# Side-chain changes in a minibinder against YwlF

Target, the bacterial putative sugar phosphate isomerase YwlF: MSAKKVSIGCDHGGFELKERLKKFLEDKGFEVTDHGCYSKESVDYPKFVTPVAADVLSGKADKGIVICTTGIGVSITANKIKGIRCALCHNEHTARMTRLHNDTNMLALGAAEVSEVMADTIAEIFLTTDFSGEAKHQRRIDLITAVEAGEEI

Starting design, a 71-residue minibinder: DDEEDNEYTRRLNRRLYIEDGGRYAKALFLSLKRFYERDGYSRAQTKQLLRNHFRRWYGEDIFQELLKYFQ

Computed backbone of the complex, before any changes:
């Protein structure tokens, strides 16, 4: 199912990219909820990841996008939240594969790692590519869920 | 498998290239060029990084066409 409602957040290192991406997505017709940050002043990235994840888990947003300098810290943080599968993507291929194969509900971007047009491309592919539904991929997702629950696999 | 997935991405990128007359690929090429230049890569290094990306995800033939925008 293609996403229409998107929740976004970033730290100070991702501020400019987040602002540009927000406009790009709004121009494409997405409904964007922005949890900050709202300036280039330093902020701890976990503080904006949790409200983005909450929007996704509650259904207020179809997908979430989180941005920091490398994308690594926000990806780690998001993946600690039960029910979130967050992919750190760096090109069209990883954006498409994570949707087709992993049914991810959050995207992480590194502002220092992707160009502006690449970020737009990754986000649009992520938001518009449906999970493939193939049994092998669903089985692997179920194993990820089992690991999250502390179950033996 | 991984190579089937890679070919799927290349096929979609090439289809878009045909459908939009290369408009998106040009925008991406220039965006990446500026990005690498910002990071201080030399002209030769920048060209190679662009080649690596476009050869892999579009094909060598499309990279050669995009080189007209490298100056």
């Amino acid at each position: 199912m293609s996403a229409k409602k998107v929740s976004i957040g970033c730290d100070h290192g991702g501020f400019e990219l987040k602002e540009r991406l927000k406009k790009f997505l709004e121009d494409k017709g997405f409904e964007v909820t922005d949890h900050g940050c709202y300036s280039k002043e330093s902020v701890d990235y976990p503080k904006f990841v949790t409200p983005v994840a909450a929007d996704v888990l509650s259904g207020k947003a179809d997908k979430g996008i989180v941005i920091c300098t490398t994308g690594i810290g926000v990806s780690i943080t998001a993946n600690k939240i039960k029910g979130i599968r967050c992919a750190l993507c760096h090109n069209e291929h990883t954006a498409r594969m994570t949707r087709l194969h992993n049914d991810t509900n959050m995207l992480a971007l590194g502002a220092a790692e992707v160009s502006e047009v690449m970020a737009d491309t990754i986000a649009e592919i992520f938001l518009t590519t449906d999970f493939s539904g193939e049994a092998k991929h669903q089985r692997r997702i179920d194993l990820i869920t089992a690991v999250e629950a502390g179950e033996e696999i | 498998d991984d190579e089937e997935d890679n070919e799927y991405t290349r096929r979609l990128n090439r289809r878009l290239y045909i459908e939009d007359g290369g408009r998106y690929a040009k925008a991406l090429f220039l965006s990446l060029k500026r990005f690498y230049e910002r990071d201080g890569y030399s002209r030769a290094q920048t060209k190679q990084l662009l080649r690596n990306h476009f050869r892999r995800w579009y094909g060598e033939d499309i990279f050669q066409e995009l080189l007209k925008y490298f100056q």

The site had two main parts. One was a helical stretch of the target carrying E92, H93, R96, M97, L100 and H101. Binder helix 1 lay along it through D5, N6, Y8, T9 and L12, while H53, W57 and Y58 of binder helix 3 met its E92 and H93 end. The other part was the target loop from A112 to S115 and the following helix, which carried V117, M118 and T121. Binder helix 2 covered this surface with Y24, L28, S31, L32 and F35.

All structures were computed, and each gain or loss in binding reflects how a structure prediction model rated the variant's interface, not a measurement. Each variant made one change to the incumbent, the best design up to that point, and was compared with it.

## 1. D39K

D39K, in binder helix 2, gave a large predicted gain in binding. The aspartate had made no consistent contact with the target, whereas the lysine formed a hydrogen bond to the backbone of target A112. Lysine is longer than aspartate and can donate a hydrogen bond to an exposed carbonyl, so it probably gave the helix an extra hold on the loop. The reversal of charge may also have contributed. This variant became the incumbent.

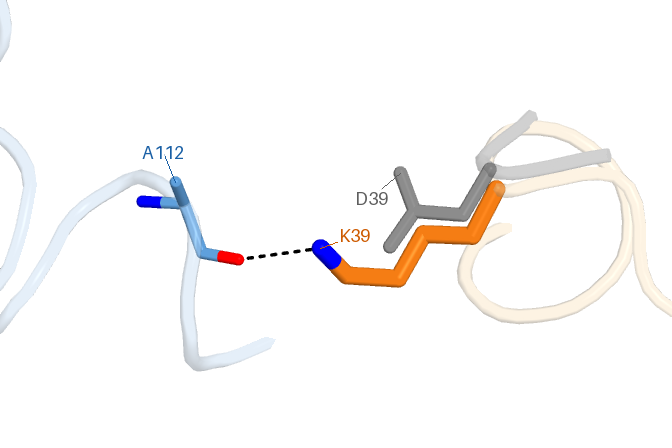
D39K beside target A112, with the old side chain in gray, the new one in orange and the target in blue. Throughout, dashed lines are the polar contacts of just the one model drawn; the text follows the consensus of the predictions, so the two can differ.

## 2. L12K

Predicted binding was about the same with L12K in helix 1. The leucine had rested against target R96, and the lysine did likewise. A positive charge next to arginine might seem costly, but lysine's flexible chain may have supplied similar packing while holding its charged tip away. The incumbent kept L12.

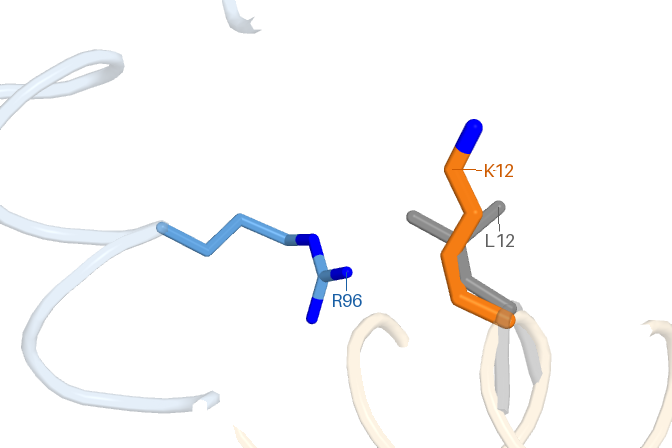
L12K shown with target R96.

## 3. L12Q

With L12Q at the same position, the design was predicted to bind more tightly. Glutamine also lay against target R96, and its neutral, polar amide may have suited that charged neighbour better than either leucine or lysine. Elsewhere, binder Y58 gained a hydrogen bond to target E92. That bond had also been present in the starting design, so it seemed to come and go and was weak evidence for a cause. The change was carried forward with D39K.

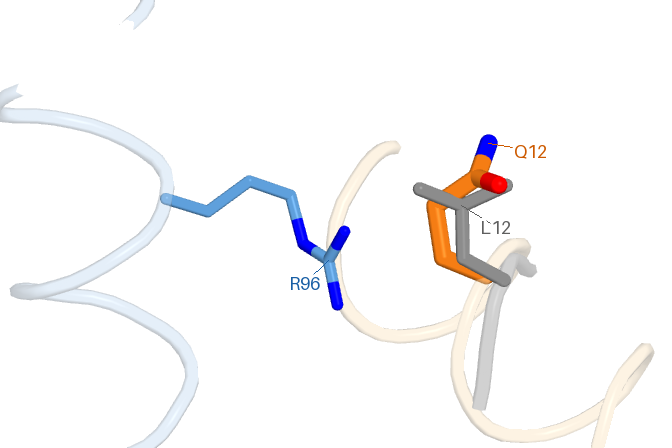
Target R96 and the binder change L12Q.

## 4. F35W

The helix 2 change F35W produced a large predicted loss. Phenylalanine had packed along target A112, E113, V114 and S115, and tryptophan touched the same loop residues, so the contacts alone did not explain the result. The larger indole may have fitted poorly on a surface that accommodated a single ring. F35 stayed in the incumbent.

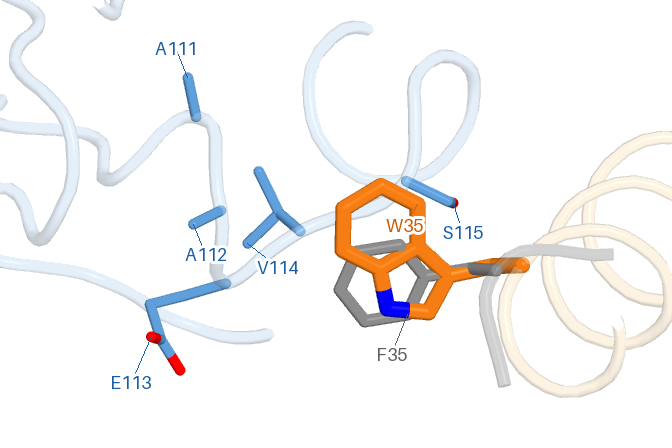
F35W against the target stretch from A111 to S115.

## 5. Q12E

Q12E brought a predicted gain over the glutamine incumbent. Both side chains leaned on target R96. Glutamate is close to glutamine in shape but negatively charged, which made attraction to the arginine a plausible reason, although no salt bridge appeared. The new incumbent carried E12 and K39.

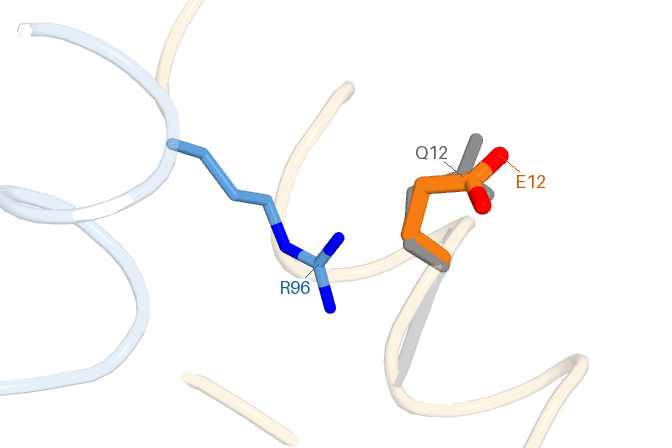
Q12E next to target R96.

## 6. N6E

N6E, early in helix 1, made no clear difference to predicted binding. The asparagine's hydrogen bond to target H93 gave way to packing between the glutamate and that histidine, and binder T9 picked up a contact with target E92. Either the new contacts offset the missing bond or the bond had been worth little. The change was not kept.

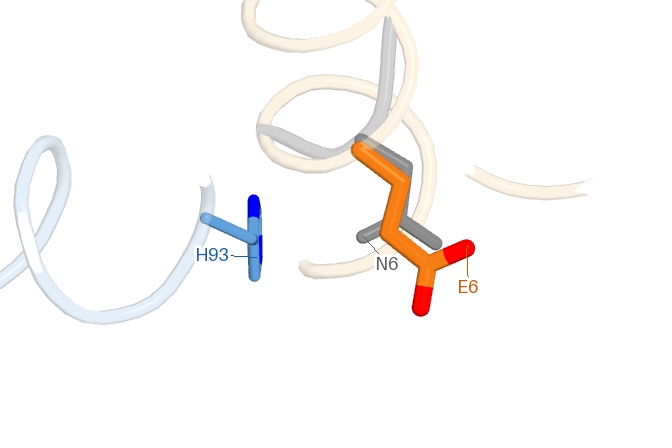
N6E shown with target H93.

## 7. Y24K

The Y24K variant, altered in helix 2, was predicted to bind more tightly. Tyrosine had packed against target V117 and T121 and hydrogen-bonded to T121. Lysine gave up those contacts and formed a salt bridge with target E124, while also coming near the like charge of target K28. In helix 3, binder Y58 gained packing against target E92.

The salt bridge, perhaps helped by that extra packing, apparently outweighed both the nearby repulsion and the loss of the ring. K24 joined E12 and K39 in the incumbent.

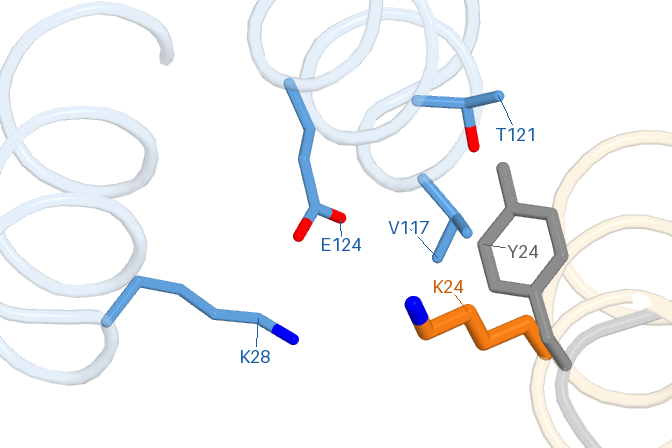
Y24K among target K28, V117, T121 and E124.

## 8. N6S

With N6S, predicted binding stayed level with the incumbent's. The shorter serine only grazed target H93, to which the asparagine had been hydrogen-bonded. No new contact arose to compensate this time, which suggested that the bond contributed little. The incumbent retained N6.

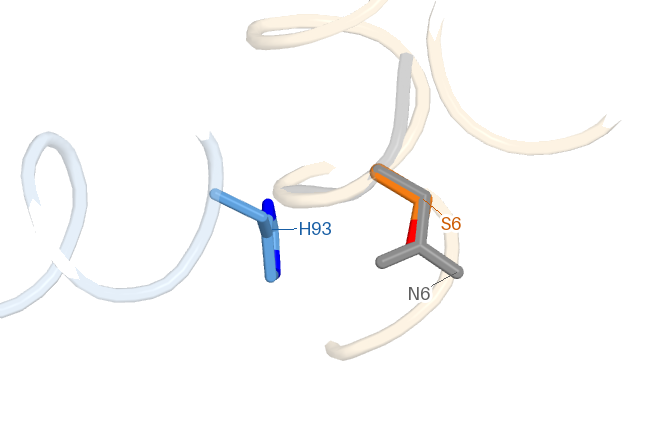
Target H93 and the binder change N6S.

## 9. T9N

A predicted loss followed T9N in helix 1. Threonine had both packed against target H93 and hydrogen-bonded to it. Asparagine kept these interactions and added both kinds with target R96, but the hydrogen bonds from binder D5 to target H101 and from binder N6 to target H93 disappeared.

The longer side chain may have changed how helix 1 sat on the target, and asparagine is also a poor helix former. More contacts at one residue did not make a better interface overall, and T9 was kept.

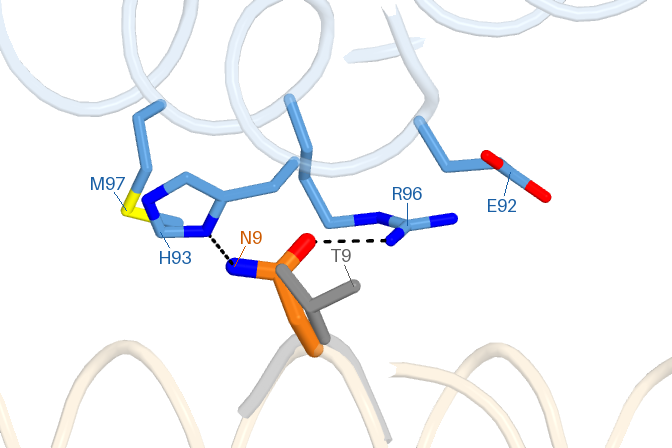
T9N with target E92, H93, R96 and M97.

## 10. F35I

The design carrying F35I was predicted to bind far more weakly. Where phenylalanine had spanned the target loop from A112 to S115, isoleucine reached only V114. Hydrogen bonds to the target backbone were lost on either side, from binder S31 to target V117 and from binder K39 to target A112. The flat ring probably seated helix 2 so that its neighbours could make those bonds, a role that the shorter, branched side chain seemed unable to fill. The change was dropped.

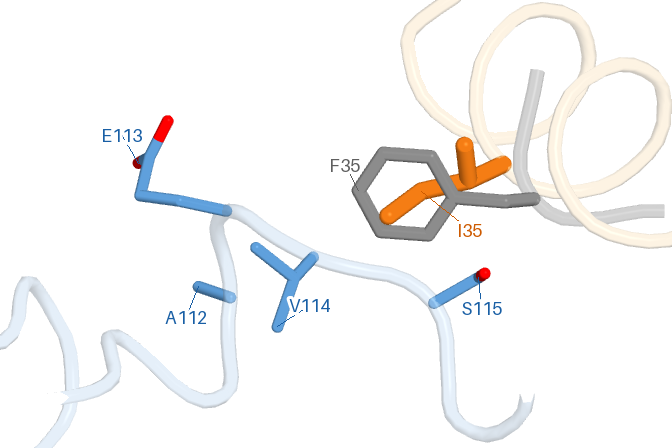
F35I against target A112, E113, V114 and S115.

## 11. E12Q

E12Q, which returned position 12 to glutamine, left predicted binding essentially unchanged. Either residue packed against target R96. The opposite change had given a predicted gain in variant 5, before K24 was present, and the contacts did not account for the mismatch. Any advantage of the negative charge was therefore uncertain, and may have depended on the rest of the design. E12 remained in the incumbent.

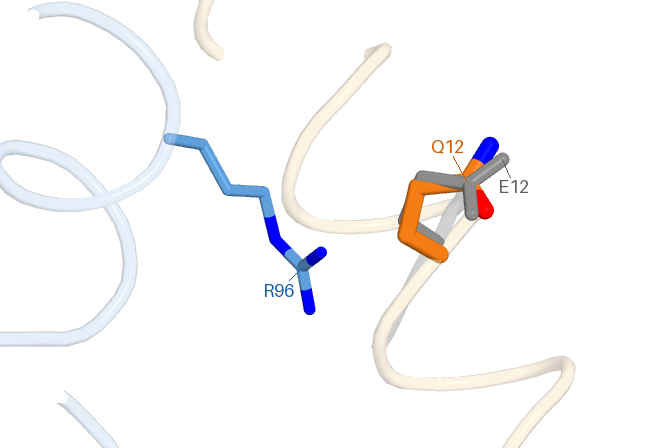
E12Q beside target R96.

## 12. N6D

Neither a predicted gain nor a loss came from N6D. Aspartate is about the size of asparagine, yet it lost the hydrogen bond to target H93 and made only glancing contact. Together with the glutamate and serine variants, this pointed to a position that tolerated several polar side chains, neutral or acidic. N6 again stayed.

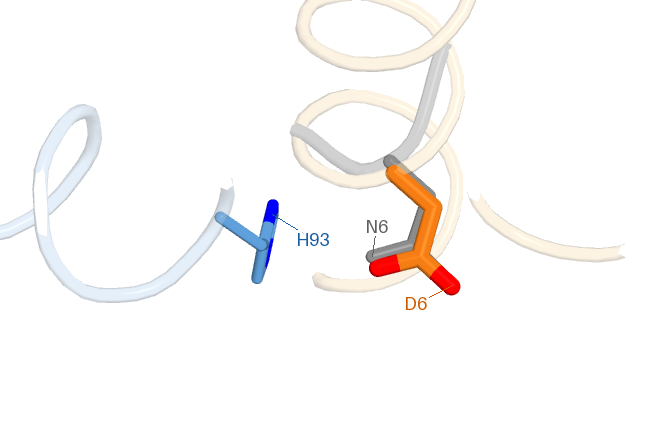
N6D next to target H93.

## 13. L28I

The variant with L28I in binder helix 2 was predicted to bind about as tightly as the incumbent. Leucine had sat on the hydrophobic pair of target V117 and M118, while isoleucine packed against target T121, a turn further along that helix. A nonpolar side chain of equal size apparently traded one contact patch for a comparable one. The incumbent kept L28.

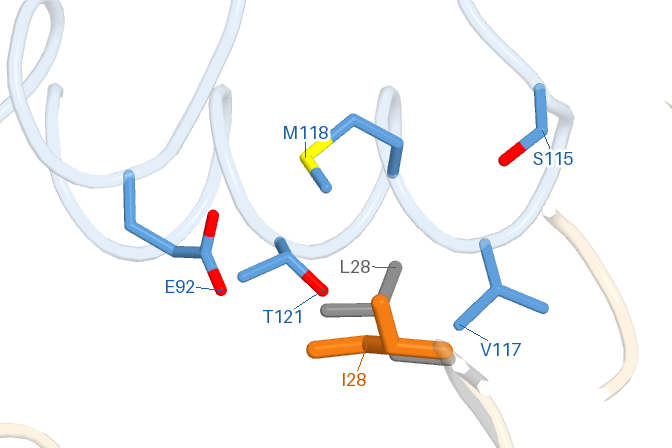
L28I with target E92, S115, V117, M118 and T121.

## 14. L28F

L28F led to a large predicted loss. Phenylalanine kept leucine's contacts with target V117 and M118 and also reached target E92, while binder Y58 lost its packing on that glutamate. A new salt bridge between binder R38 and target E116 did not make up the difference.

Since isoleucine had been tolerated, bulk was the likely problem. The ring may have crowded E92, the target residue to which binder H53 and Y58 were hydrogen-bonded. The variant was set aside.

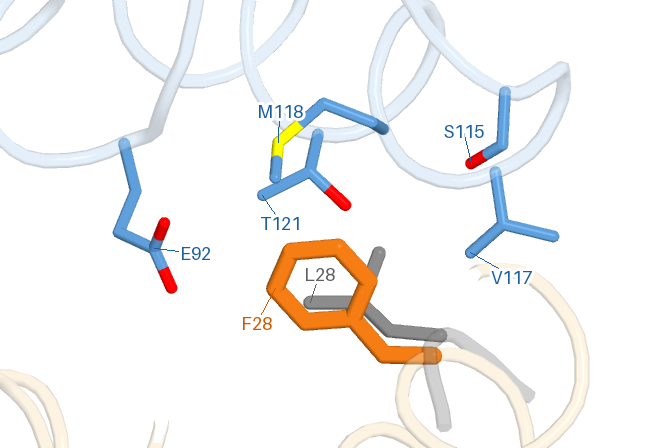
L28F among target E92, S115, V117, M118 and T121.

## 15. A27K

A27K in helix 2 had no appreciable effect on predicted binding. Alanine had only brushed target V117, and the much longer lysine did no more. Unlike the lysines at binder positions 24 and 39, this one found no polar partner, which probably explained why it added nothing. A27 was retained.

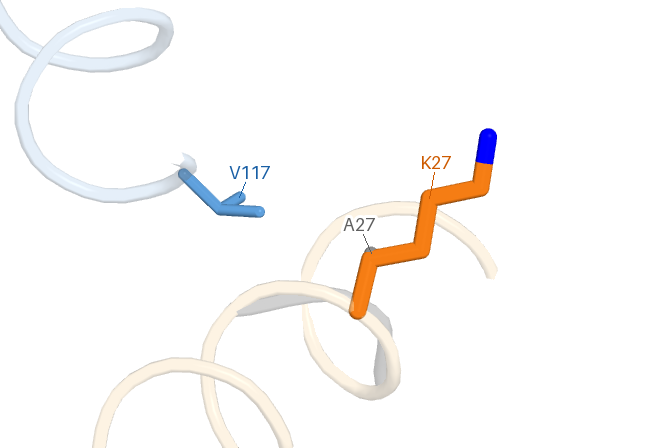
A27K shown with target V117.

## 16. D5N

Predicted binding held steady with D5N in helix 1. Aspartate had packed against target M97 and H101 and hydrogen-bonded to H101, whereas asparagine kept only the M97 contact. Neither the charge nor the bond to the histidine seemed essential at this end of the interface. The incumbent was unchanged.

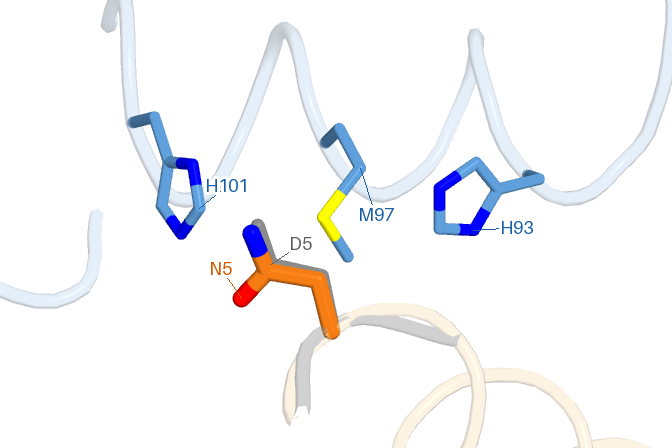
D5N with target H93, M97 and H101.

## The best design and what the target wants

The best design was variant 7, which differed from the start by L12E, Y24K and D39K. It was predicted to bind far more tightly than the starting design, and its interface was modelled with confidence.

Final sequence: DDEEDNEYTRRENRRLYIEDGGRKAKALFLSLKRFYERKGYSRAQTKQLLRNHFRRWYGEDIFQELLKYFQ

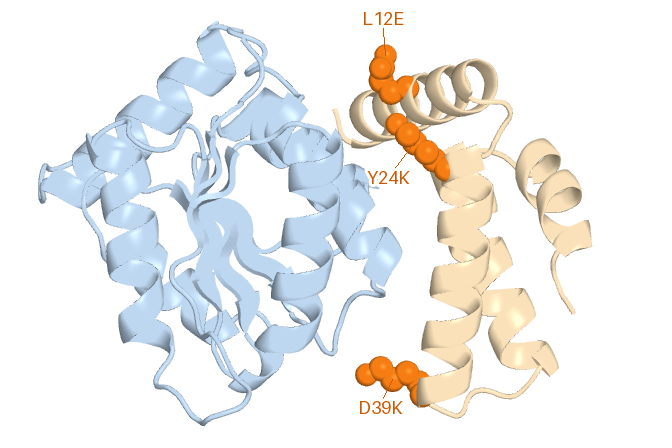
The whole final complex, with the target in pale blue, the binder in pale orange and the side chains that differ from the start as orange spheres.

The largest predicted effects all came from binder helix 2. The predictions favored phenylalanine at position 35 across the target's A112 to S115 loop, flanked by S31 and K39 as hydrogen-bonding partners for the target backbone. They favored a medium-sized aliphatic residue, leucine or isoleucine, at binder position 28, and lysine over tyrosine at position 24, within reach of target E124.

On binder helix 1, the predictions favored threonine over asparagine at position 9, against target H93. At position 12, beside target R96, they favored glutamate or glutamine, with an uncertain edge for glutamate. Binder positions 5, 6 and 27 accepted the polar replacements tried. The final interface also included binder Y8 on target R96 and L100, binder N13 bonded to target R96, binder L32 on target M118, and binder H53, W57 and Y58 around target E92 and H93. Like S31, these were never varied, so their individual worth was untested.

The changes to avoid, according to the predictions, were a larger ring or a shorter branched chain at binder position 35, a bulky ring at 28, and asparagine at 9. Most of these cost neighbouring binder residues their contacts, even when the new side chain added some of its own.